Student: The target is a bacterial Hpt domain-containing protein: MDFSVPAQRLGLEIEEYIDLIELFLETSETDISGMEKAAVVSDYAALAERSHSLKGSSGNLGLNEIYEKAKQIEANARNNSLEGLDNLLLHIKQQVVAITDSVKAQA

The starting nanobody is: QVKLQESGGGLVQPGESLTLSCAVSVRDFEDYKVGWYRQAPGKQREMVASIYRDGPFRYLDSVKGRFTVSRDNTKNTVKLQMNSLKPEDTAIYYCNAIRISPGGIAIYWGQGTQVTVSS

Backbone model:
Amino acid sequence: MDFSVPAQRLGLEIEEYIDLIELFLETSETDISGMEKAAVVSDYAALAERSHSLKGSSGNLGLNEIYEKAKQIEANARNNSLEGLDNLLLHIKQQVVAITDSVKAQA
Amino acid sequence: QVKLQESGGGLVQPGESLTLSCAVSVRDFEDYKVGWYRQAPGKQREMVASIYRDGPFRYLDSVKGRFTVSRDNTKNTVKLQMNSLKPEDTAIYYCNAIRISPGGIAIYWGQGTQVTVSS
Repeated sequence: MDFSVPAQRLGLEIEEYIDLIELFLETSETDISGMEKAAVVSDYAALAERSHSLKGSSGNLGLNEIYEKAKQIEANARNNSLEGLDNLLLHIKQQVVAITDSVKAQA
Repeated sequence: QVKLQESGGGLVQPGESLTLSCAVSVRDFEDYKVGWYRQAPGKQREMVASIYRDGPFRYLDSVKGRFTVSRDNTKNTVKLQMNSLKPEDTAIYYCNAIRISPGGIAIYWGQGTQVTVSS
């Protein structure tokens, strides 16, 4: 993944953007875990809150694929629905892994 | 207004130690990833050490084992203990605090404190 384009669009130095990406990886782990726990007990309010947090952080970093999937989870949760949740989370996790690998390759 | 105030820089001999401190005037300090960057003359700024919550810790390879980053969430401070200082550690050291939330990105920098290790 090329971090220079999204860094430039946000007006950030590349090292600042990578620092934010590393923070995002930590917070996304917490948000994803929280969504999984909420889904087990059908806690739609908690699911909406965790997905809202992930949507916001991914959107602020220009991580569009994560943003769109978190947005869908949030919309479904606010309608008391788990529709497509497993697949949406799988795609988010795959993107998080890809971002993690990209950060490591730049070390 | 947010303010990062570094202190503890100075001139030292090789092998000596310094402790840098940074006071960070933000709300919810515990939610920030905080740390230290440095910039030597003619060089790009580089990350030296950082800490999010109670870990993970990150360190520049050349300072591992010599530098230790820590934070105190009750005093809103981040510290860098620098041991076994070398001439190549000479730089301006900047405190940094970052946060991501649904409300946006926060990135704050201090004004820097000079560390000079005589050659």

All structures and outcomes here are computed predictions, not measurements.

With the nanobody numbered sequentially, how does changing its tyrosine 52 to glycine and asparagine 96 to tryptophan affect recognition?

Tutor: Tyr52 rests against target Leu23, Glu26 and Thr27, while Asn96 grazes Asp19. Predicted recognition suffers. Trp96 packs against target Asp19, but Gly52 hardly reaches Glu26. Losing the ring may outweigh the gain.

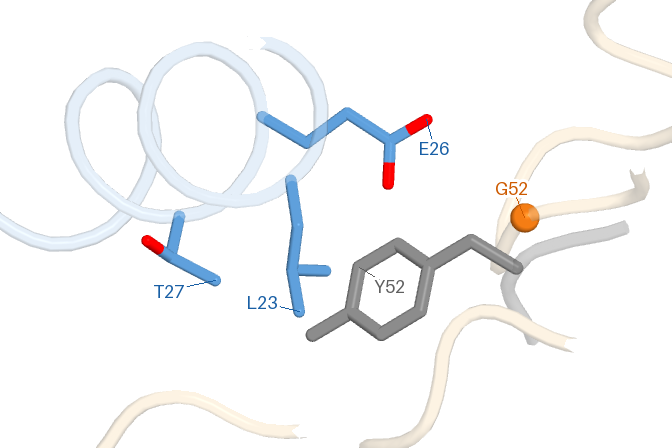
Tyrosine 52 to glycine, with the old side chain gray, the new residue orange, and target Leu23, Glu26 and Thr27 blue. Here and below, any dashes link polar atoms that lie close in one sampled model; the text goes by what most predictions agree on, which may be fewer bonds.

Student: Tell me whether isoleucine 105 to valine, at a contact with target Leu20 and Asn60, affects binding.

Tutor: It seems to: predicted binding weakens. Valine keeps target Leu20 but loses Asn60, suggesting that isoleucine's extra reach matters.

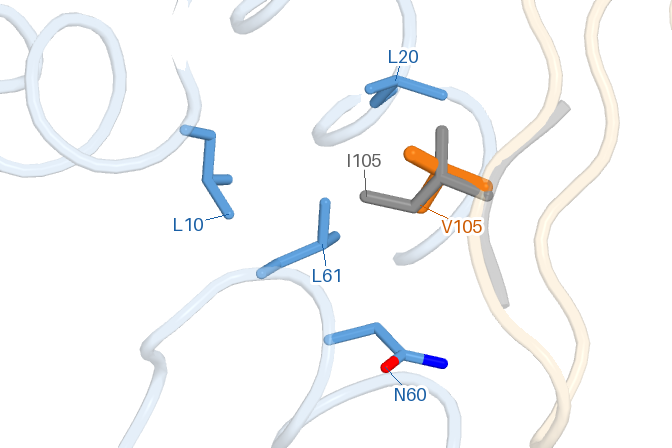
Isoleucine 105 to valine, beside target Leu20 and Asn60.

Student: Classify the effect on binding of lysine 33 to tryptophan with isoleucine 98 to lysine.

Tutor: Lys33 forms salt bridges with target Asp19 and Glu22 and touches Leu23; Ile98 covers Asp19, Leu20 and Leu23. Predicted binding is greatly decreased, with no reliable placement. Removing salt bridges and putting charge beside leucines could both hurt.

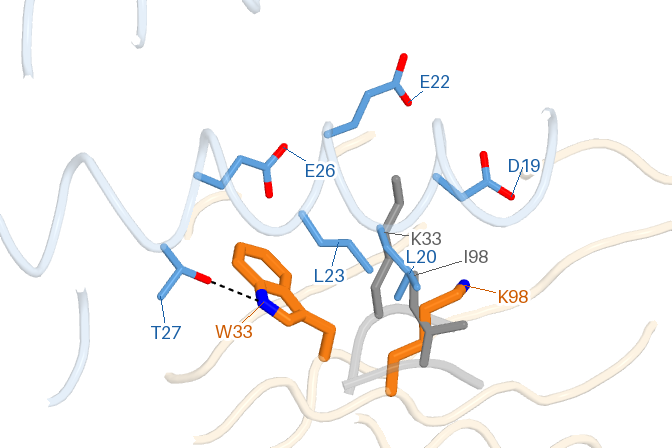
Lysine 33 to tryptophan and isoleucine 98 to lysine, near target Asp19, Leu20, Glu22 and Leu23.

Student: Help me understand how arginine 58 to lysine with isoleucine 100 to threonine affects recognition.

Tutor: Arg58 pairs with target Glu22; Ile100 touches target Leu20, Leu23, Phe24, Ser57 and Leu61. Predicted recognition improves, making this variant the template for further edits. Lys58 keeps the salt bridge, Thr100 retains only Leu23, and binder Phe57 now meets target Glu22 and Glu26. The interface may settle differently, but neither edit can be credited alone.

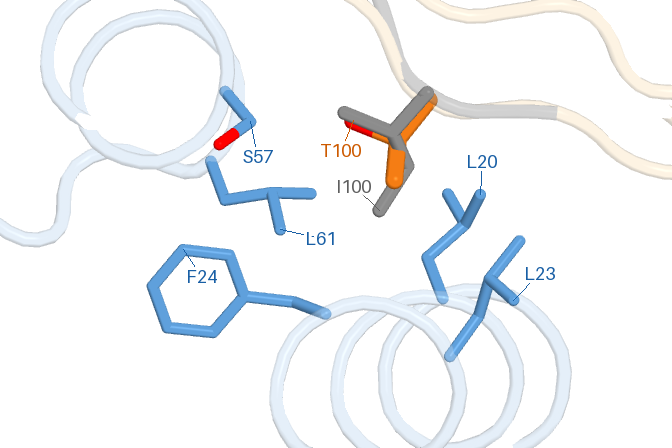
Isoleucine 100 to threonine, among target Leu20, Leu23, Phe24, Ser57 and Leu61.

Student: Does tyrosine 52 to arginine with serine 101 to valine affect binding?

Tutor: Tyr52 covers target Leu23, Glu26 and Thr27, and Ser101 has a backbone hydrogen bond with target Asn60. Modelled binding weakens sharply, leaving the pose uncertain. Arginine may replace the ring poorly, or valine may distort the loop.

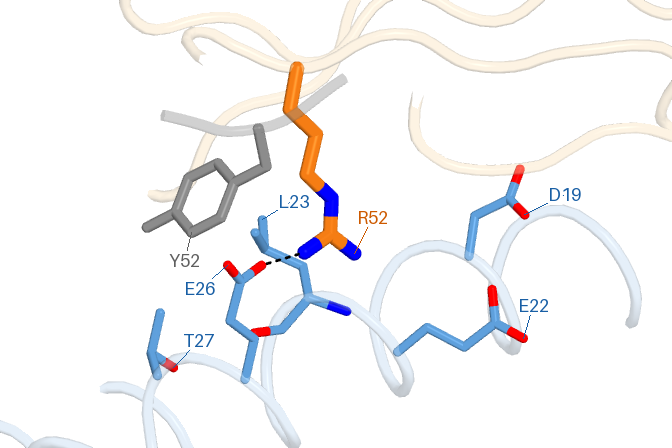
Tyrosine 52 to arginine, near target Leu23, Glu26 and Thr27.

Student: With lysine 33 to serine and isoleucine 105 to histidine, is binding increased, decreased or unchanged?

Tutor: Lys33 pairs with target Asp19 and touches Leu23; Ile105 now meets target Leu20, Asn60 and Leu61. Expected binding is greatly decreased. No dependable pose emerges, perhaps because a charge pair and a nonpolar contact are disturbed together.

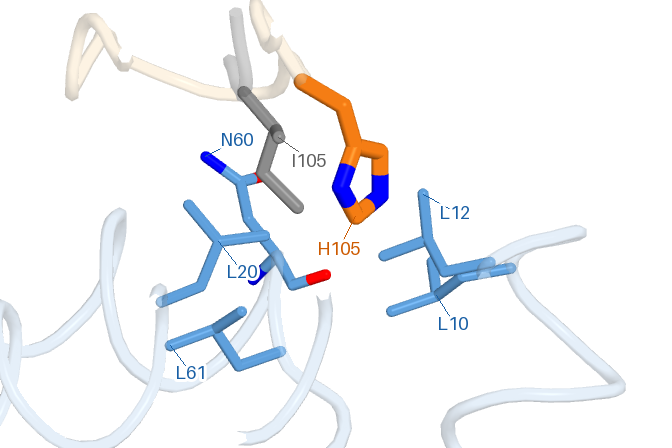
Isoleucine 105 to histidine, laid onto the template's pose beside target Leu20, Asn60 and Leu61.

Student: I wonder what arginine 99 to valine with threonine 100 to tyrosine does to recognition.

Tutor: Arg99 skims target Leu20 and Leu23, and Thr100 rests on Leu23. Predicted recognition suffers badly, with no trustworthy placement. Tyrosine may be too bulky, though losing Arg99 could also matter.

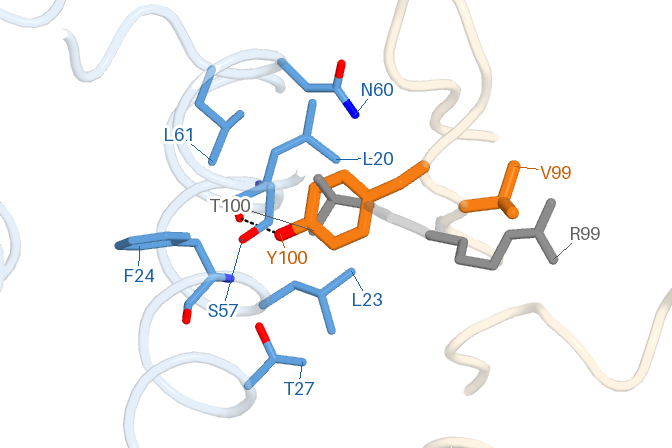
Arginine 99 to valine and threonine 100 to tyrosine, near target Leu20, Leu23 and Phe24.

Student: Tell me whether phenylalanine 57 to asparagine with lysine 58 to arginine affects binding.

Tutor: Phe57 lies against target Glu22 and Glu26, and Lys58 pairs with Glu22. Predicted binding weakens greatly. Asn57 holds no lasting contact, Arg58 pairs with Glu26 instead, and salt bridges to target Asp19 and Glu15 disappear. The ring may help position the whole binder.

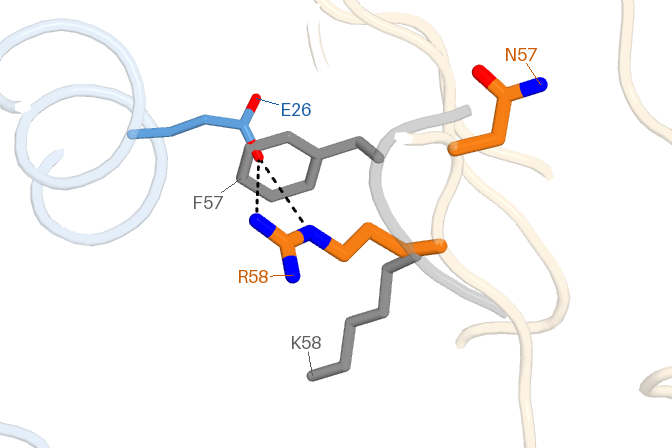
Phenylalanine 57 to asparagine and lysine 58 to arginine near target Glu26, with the template laid onto the new pose.

Student: Classify the effect of threonine 100 to valine, where threonine touches target Leu23.

Tutor: Predicted binding is increased, and this becomes the template. Val100 meets target Leu23, Ser57 and Leu61, while binder Pro102 gains a backbone hydrogen bond with Asn60. A methyl in place of the hydroxyl probably suits this leucine-rich patch.

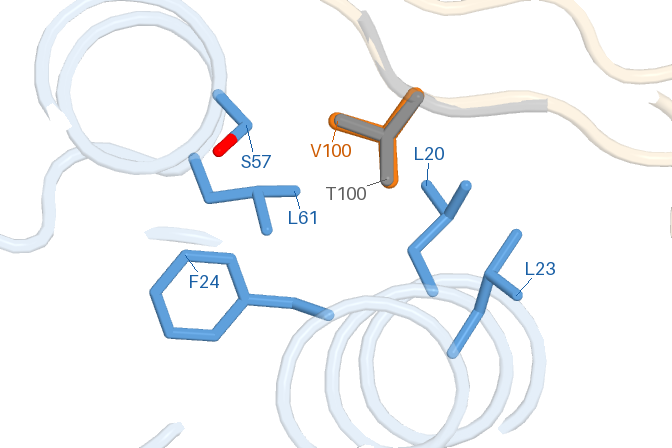
Threonine 100 to valine, beside target Leu23, Ser57 and Leu61.

Student: How does recognition respond to tyrosine 52 to valine with arginine 99 to aspartate?

Tutor: Tyr52 covers target Leu23, Glu26 and Thr27; Arg99 brushes Leu20 and Leu23. Modelled recognition suffers severely, and the pose is unresolved. Valine may cover too little, and aspartate may be repelled by the acidic helix.

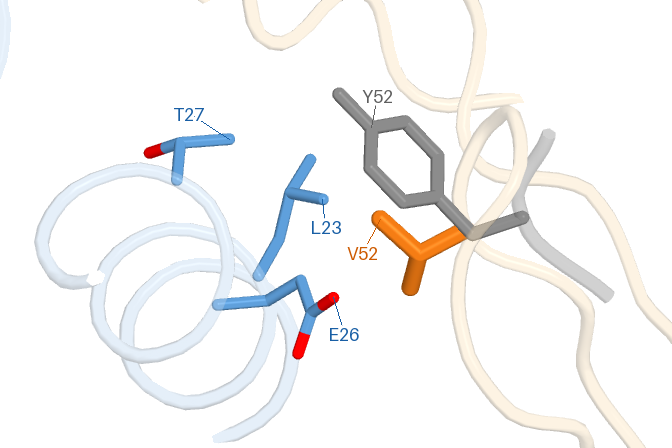
Tyrosine 52 to valine, laid onto the template's pose near target Leu23, Glu26 and Thr27.

Student: Does isoleucine 98 to lysine with glycine 103 to leucine affect binding?

Tutor: Ile98 contacts target Asp19, Leu20 and Leu23; Gly103 grazes Asn60. Computed binding weakens greatly. Lys98 forms a salt bridge with Asp19 but loses Leu23, and binder Tyr37 loses its hydrogen bond to Asp19. Leu103 stays peripheral. The new charge pair may disrupt more than it adds.

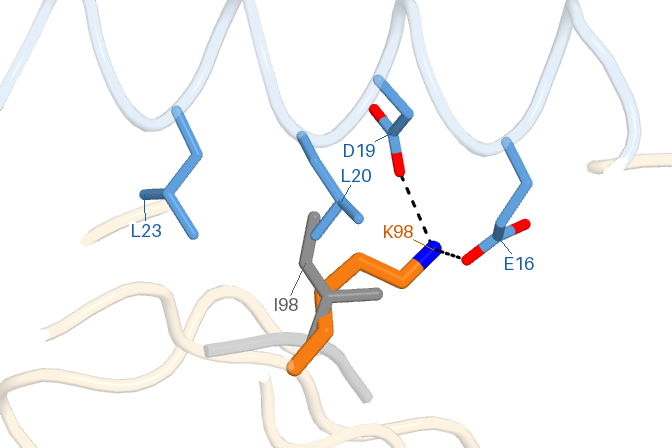
Isoleucine 98 to lysine, beside target Asp19, Leu20 and Leu23.

Student: How would you classify phenylalanine 57 to arginine with proline 102 to asparagine?

Tutor: Phe57 meets target Glu22 and Glu26; Pro102 touches target His52, Ser53 and Gly56 and bonds with Asn60. Predicted binding is decreased. Asn102 hydrogen-bonds to His52 and keeps Gly56, but Arg57 finds no stable partner. Opposite charge apparently cannot stand in for the ring's packing.

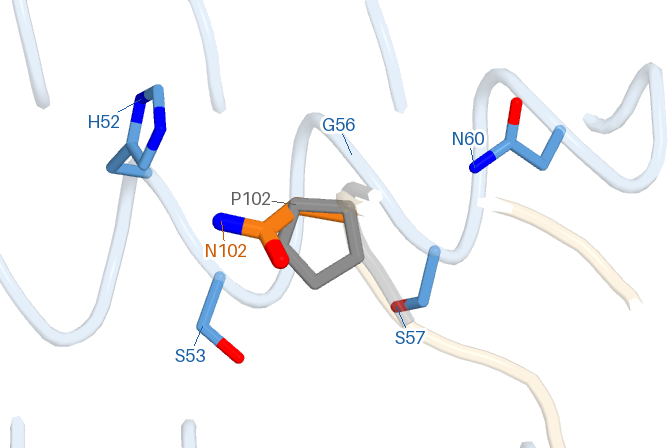
Proline 102 to asparagine, near target His52, Gly56 and Asn60.

Student: Help me understand the effect of proline 102 to alanine with glycine 103 to alanine.

Tutor: Pro102 contacts target His52, Ser53, Gly56 and Asn60, which Gly103 also brushes. Predicted recognition improves, giving a new template. Both alanines touch the target only lightly, while binder Val100 gains target Leu20. The loop may sit better, but the alanines' own contacts don't explain the gain.

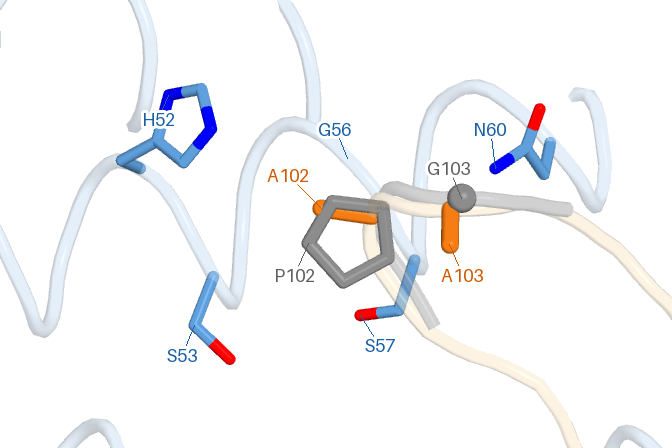
Proline 102 to alanine and glycine 103 to alanine, near target His52, Gly56 and Asn60.

Student: Tell me whether lysine 33 to histidine with valine 100 to glutamine affects binding.

Tutor: Lys33 engages target Asp19 and Leu23; Val100 meets target Leu20, Leu23, Ser57 and Leu61. Expected binding weakens drastically, without a credible pose. Mostly neutral histidine probably pairs poorly with aspartate, and glutamine may be too long and polar.

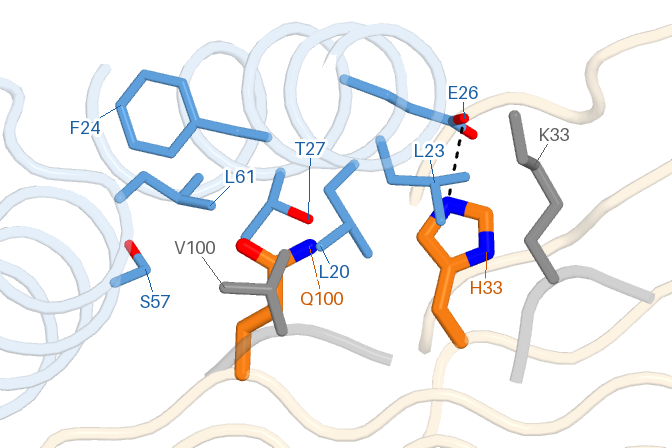
Lysine 33 to histidine and valine 100 to glutamine, near target Leu20, Leu23 and Leu61.

Student: Classify the effect of lysine 33 to arginine with lysine 58 to histidine. These lysines pair with target Asp19 and Glu22, respectively.

Tutor: Modelled binding is decreased. Arg33 preserves its salt bridge, but His58 does not, and binder Phe57 loses target Glu22 and Glu26. Loosening around those glutamates is a plausible cause.

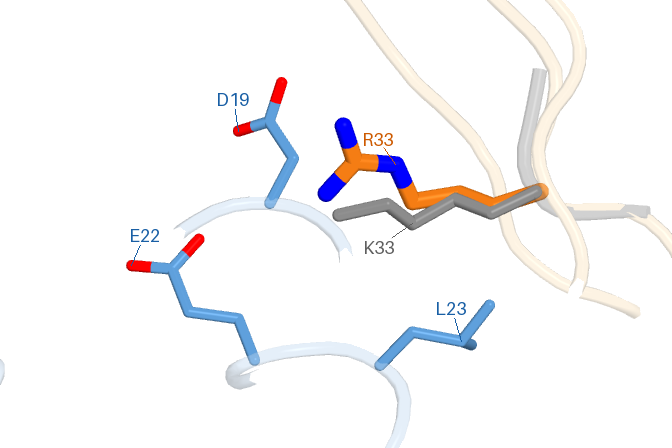
Lysine 33 to arginine, beside target Asp19, Glu22 and Leu23.

Student: I wonder how phenylalanine 57 to methionine affects recognition, given the ring's contacts with target Glu22 and Glu26.

Tutor: Predicted recognition suffers. Met57 makes no persistent contact, although binder Lys33 regains target Glu22. A flat ring probably lies against the glutamates' carbon chains better than a flexible side chain does.

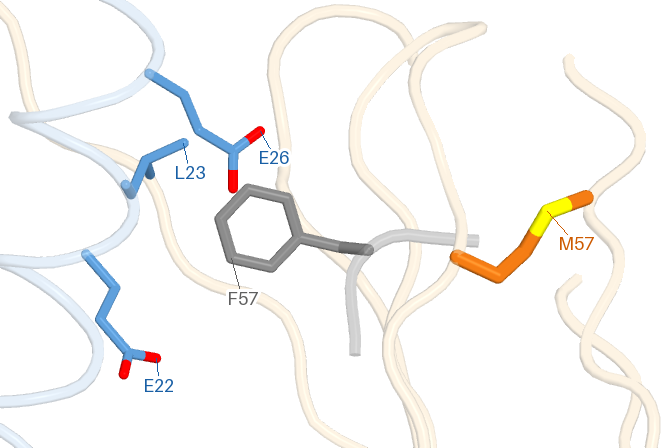
Phenylalanine 57 to methionine, near target Glu22 and Glu26.

Student: Does phenylalanine 57 to isoleucine with lysine 58 to threonine affect binding?

Tutor: Both original residues contact target Glu22, and Phe57 also meets Glu26. Computed binding weakens. Neither replacement stays in contact, again suggesting that hydrophobicity alone is insufficient at binder position 57, though the lost charge may contribute.

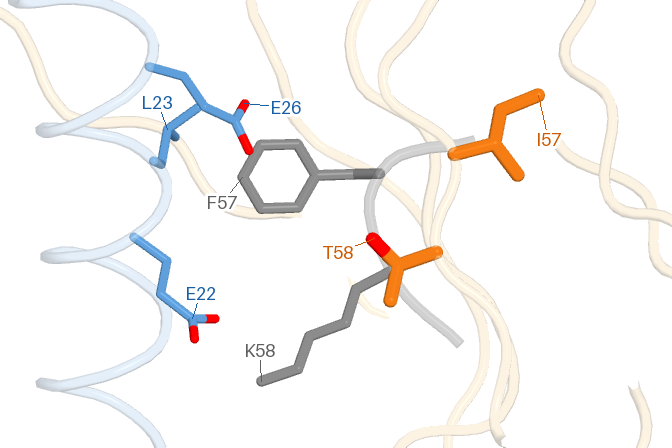
Phenylalanine 57 to isoleucine and lysine 58 to threonine, near target Glu22 and Glu26.

Student: With arginine 99 to leucine and glycine 104 to valine, is binding increased, decreased or unchanged?

Tutor: Arg99 skims target Leu20 and Leu23, and Gly104 skims Asn60. Predicted binding is greatly decreased. The replacements make the same faint contacts, which leaves the drop unexplained; altered loop shape is one possibility.

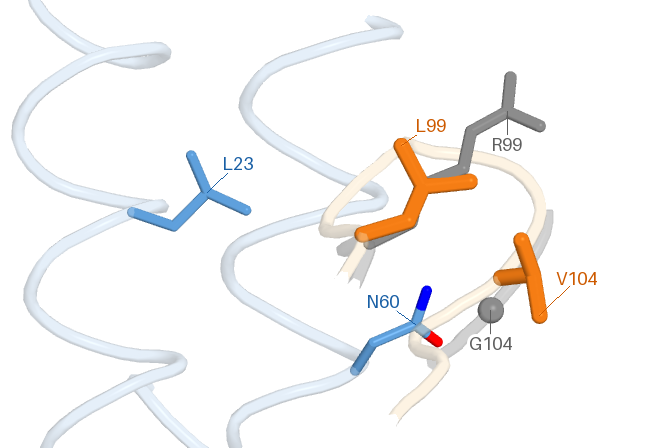
Arginine 99 to leucine and glycine 104 to valine, near target Leu23 and Asn60.

Student: Which design comes out best overall?

Tutor: The one carrying arginine 58 to lysine, isoleucine 100 to valine, proline 102 to alanine and glycine 103 to alanine. It has a confidently modelled interface and is predicted to bind far better than the start: QVKLQESGGGLVQPGESLTLSCAVSVRDFEDYKVGWYRQAPGKQREMVASIYRDGPFKYLDSVKGRFTVSRDNTKNTVKLQMNSLKPEDTAIYYCNAIRVSAAGIAIYWGQGTQVTVSS

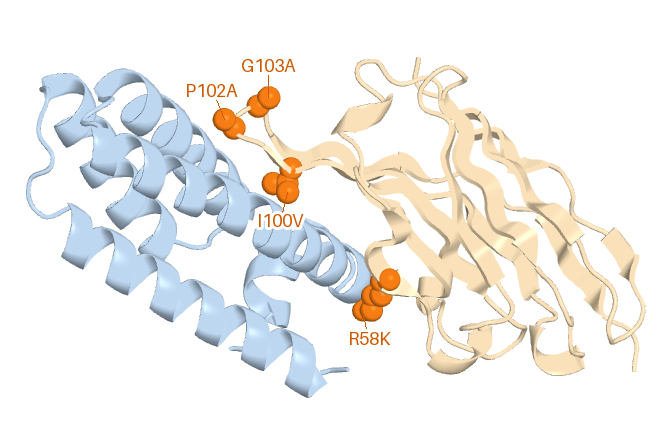
The whole complex, target pale blue and binder pale orange, with side chains that differ from the start as orange spheres.

Student: What does this target want from a binder?

Tutor: The predictions favor charged and polar partners for its acidic helix: binder Lys33 and Tyr37 for target Asp19, and binder Lys58 for target Glu22. Binder Arg45 and Trp109 engage target Glu15 and Glu16, though no variant edits them or Tyr37. Aromatic rings are favored at binder positions 52 and 57, around target Glu26.

For the target's leucine patch, they favor nonpolar Ile98, Ile105 and the unedited Ile107, with compact Val100. Nearby, binder Ser101 keeps a backbone hydrogen bond with target Asn60, and alanines at 102 and 103 do well as a pair.

They disfavor removing either ring, shortening Ile105, losing positive charge at 33 or 58, adding charge at 98, putting long or bulky polar residues at 100, and replacing Arg99. Most of these cautions rest on paired edits; the cleanest evidence is for Phe57, Ile105 and valine over threonine at 100.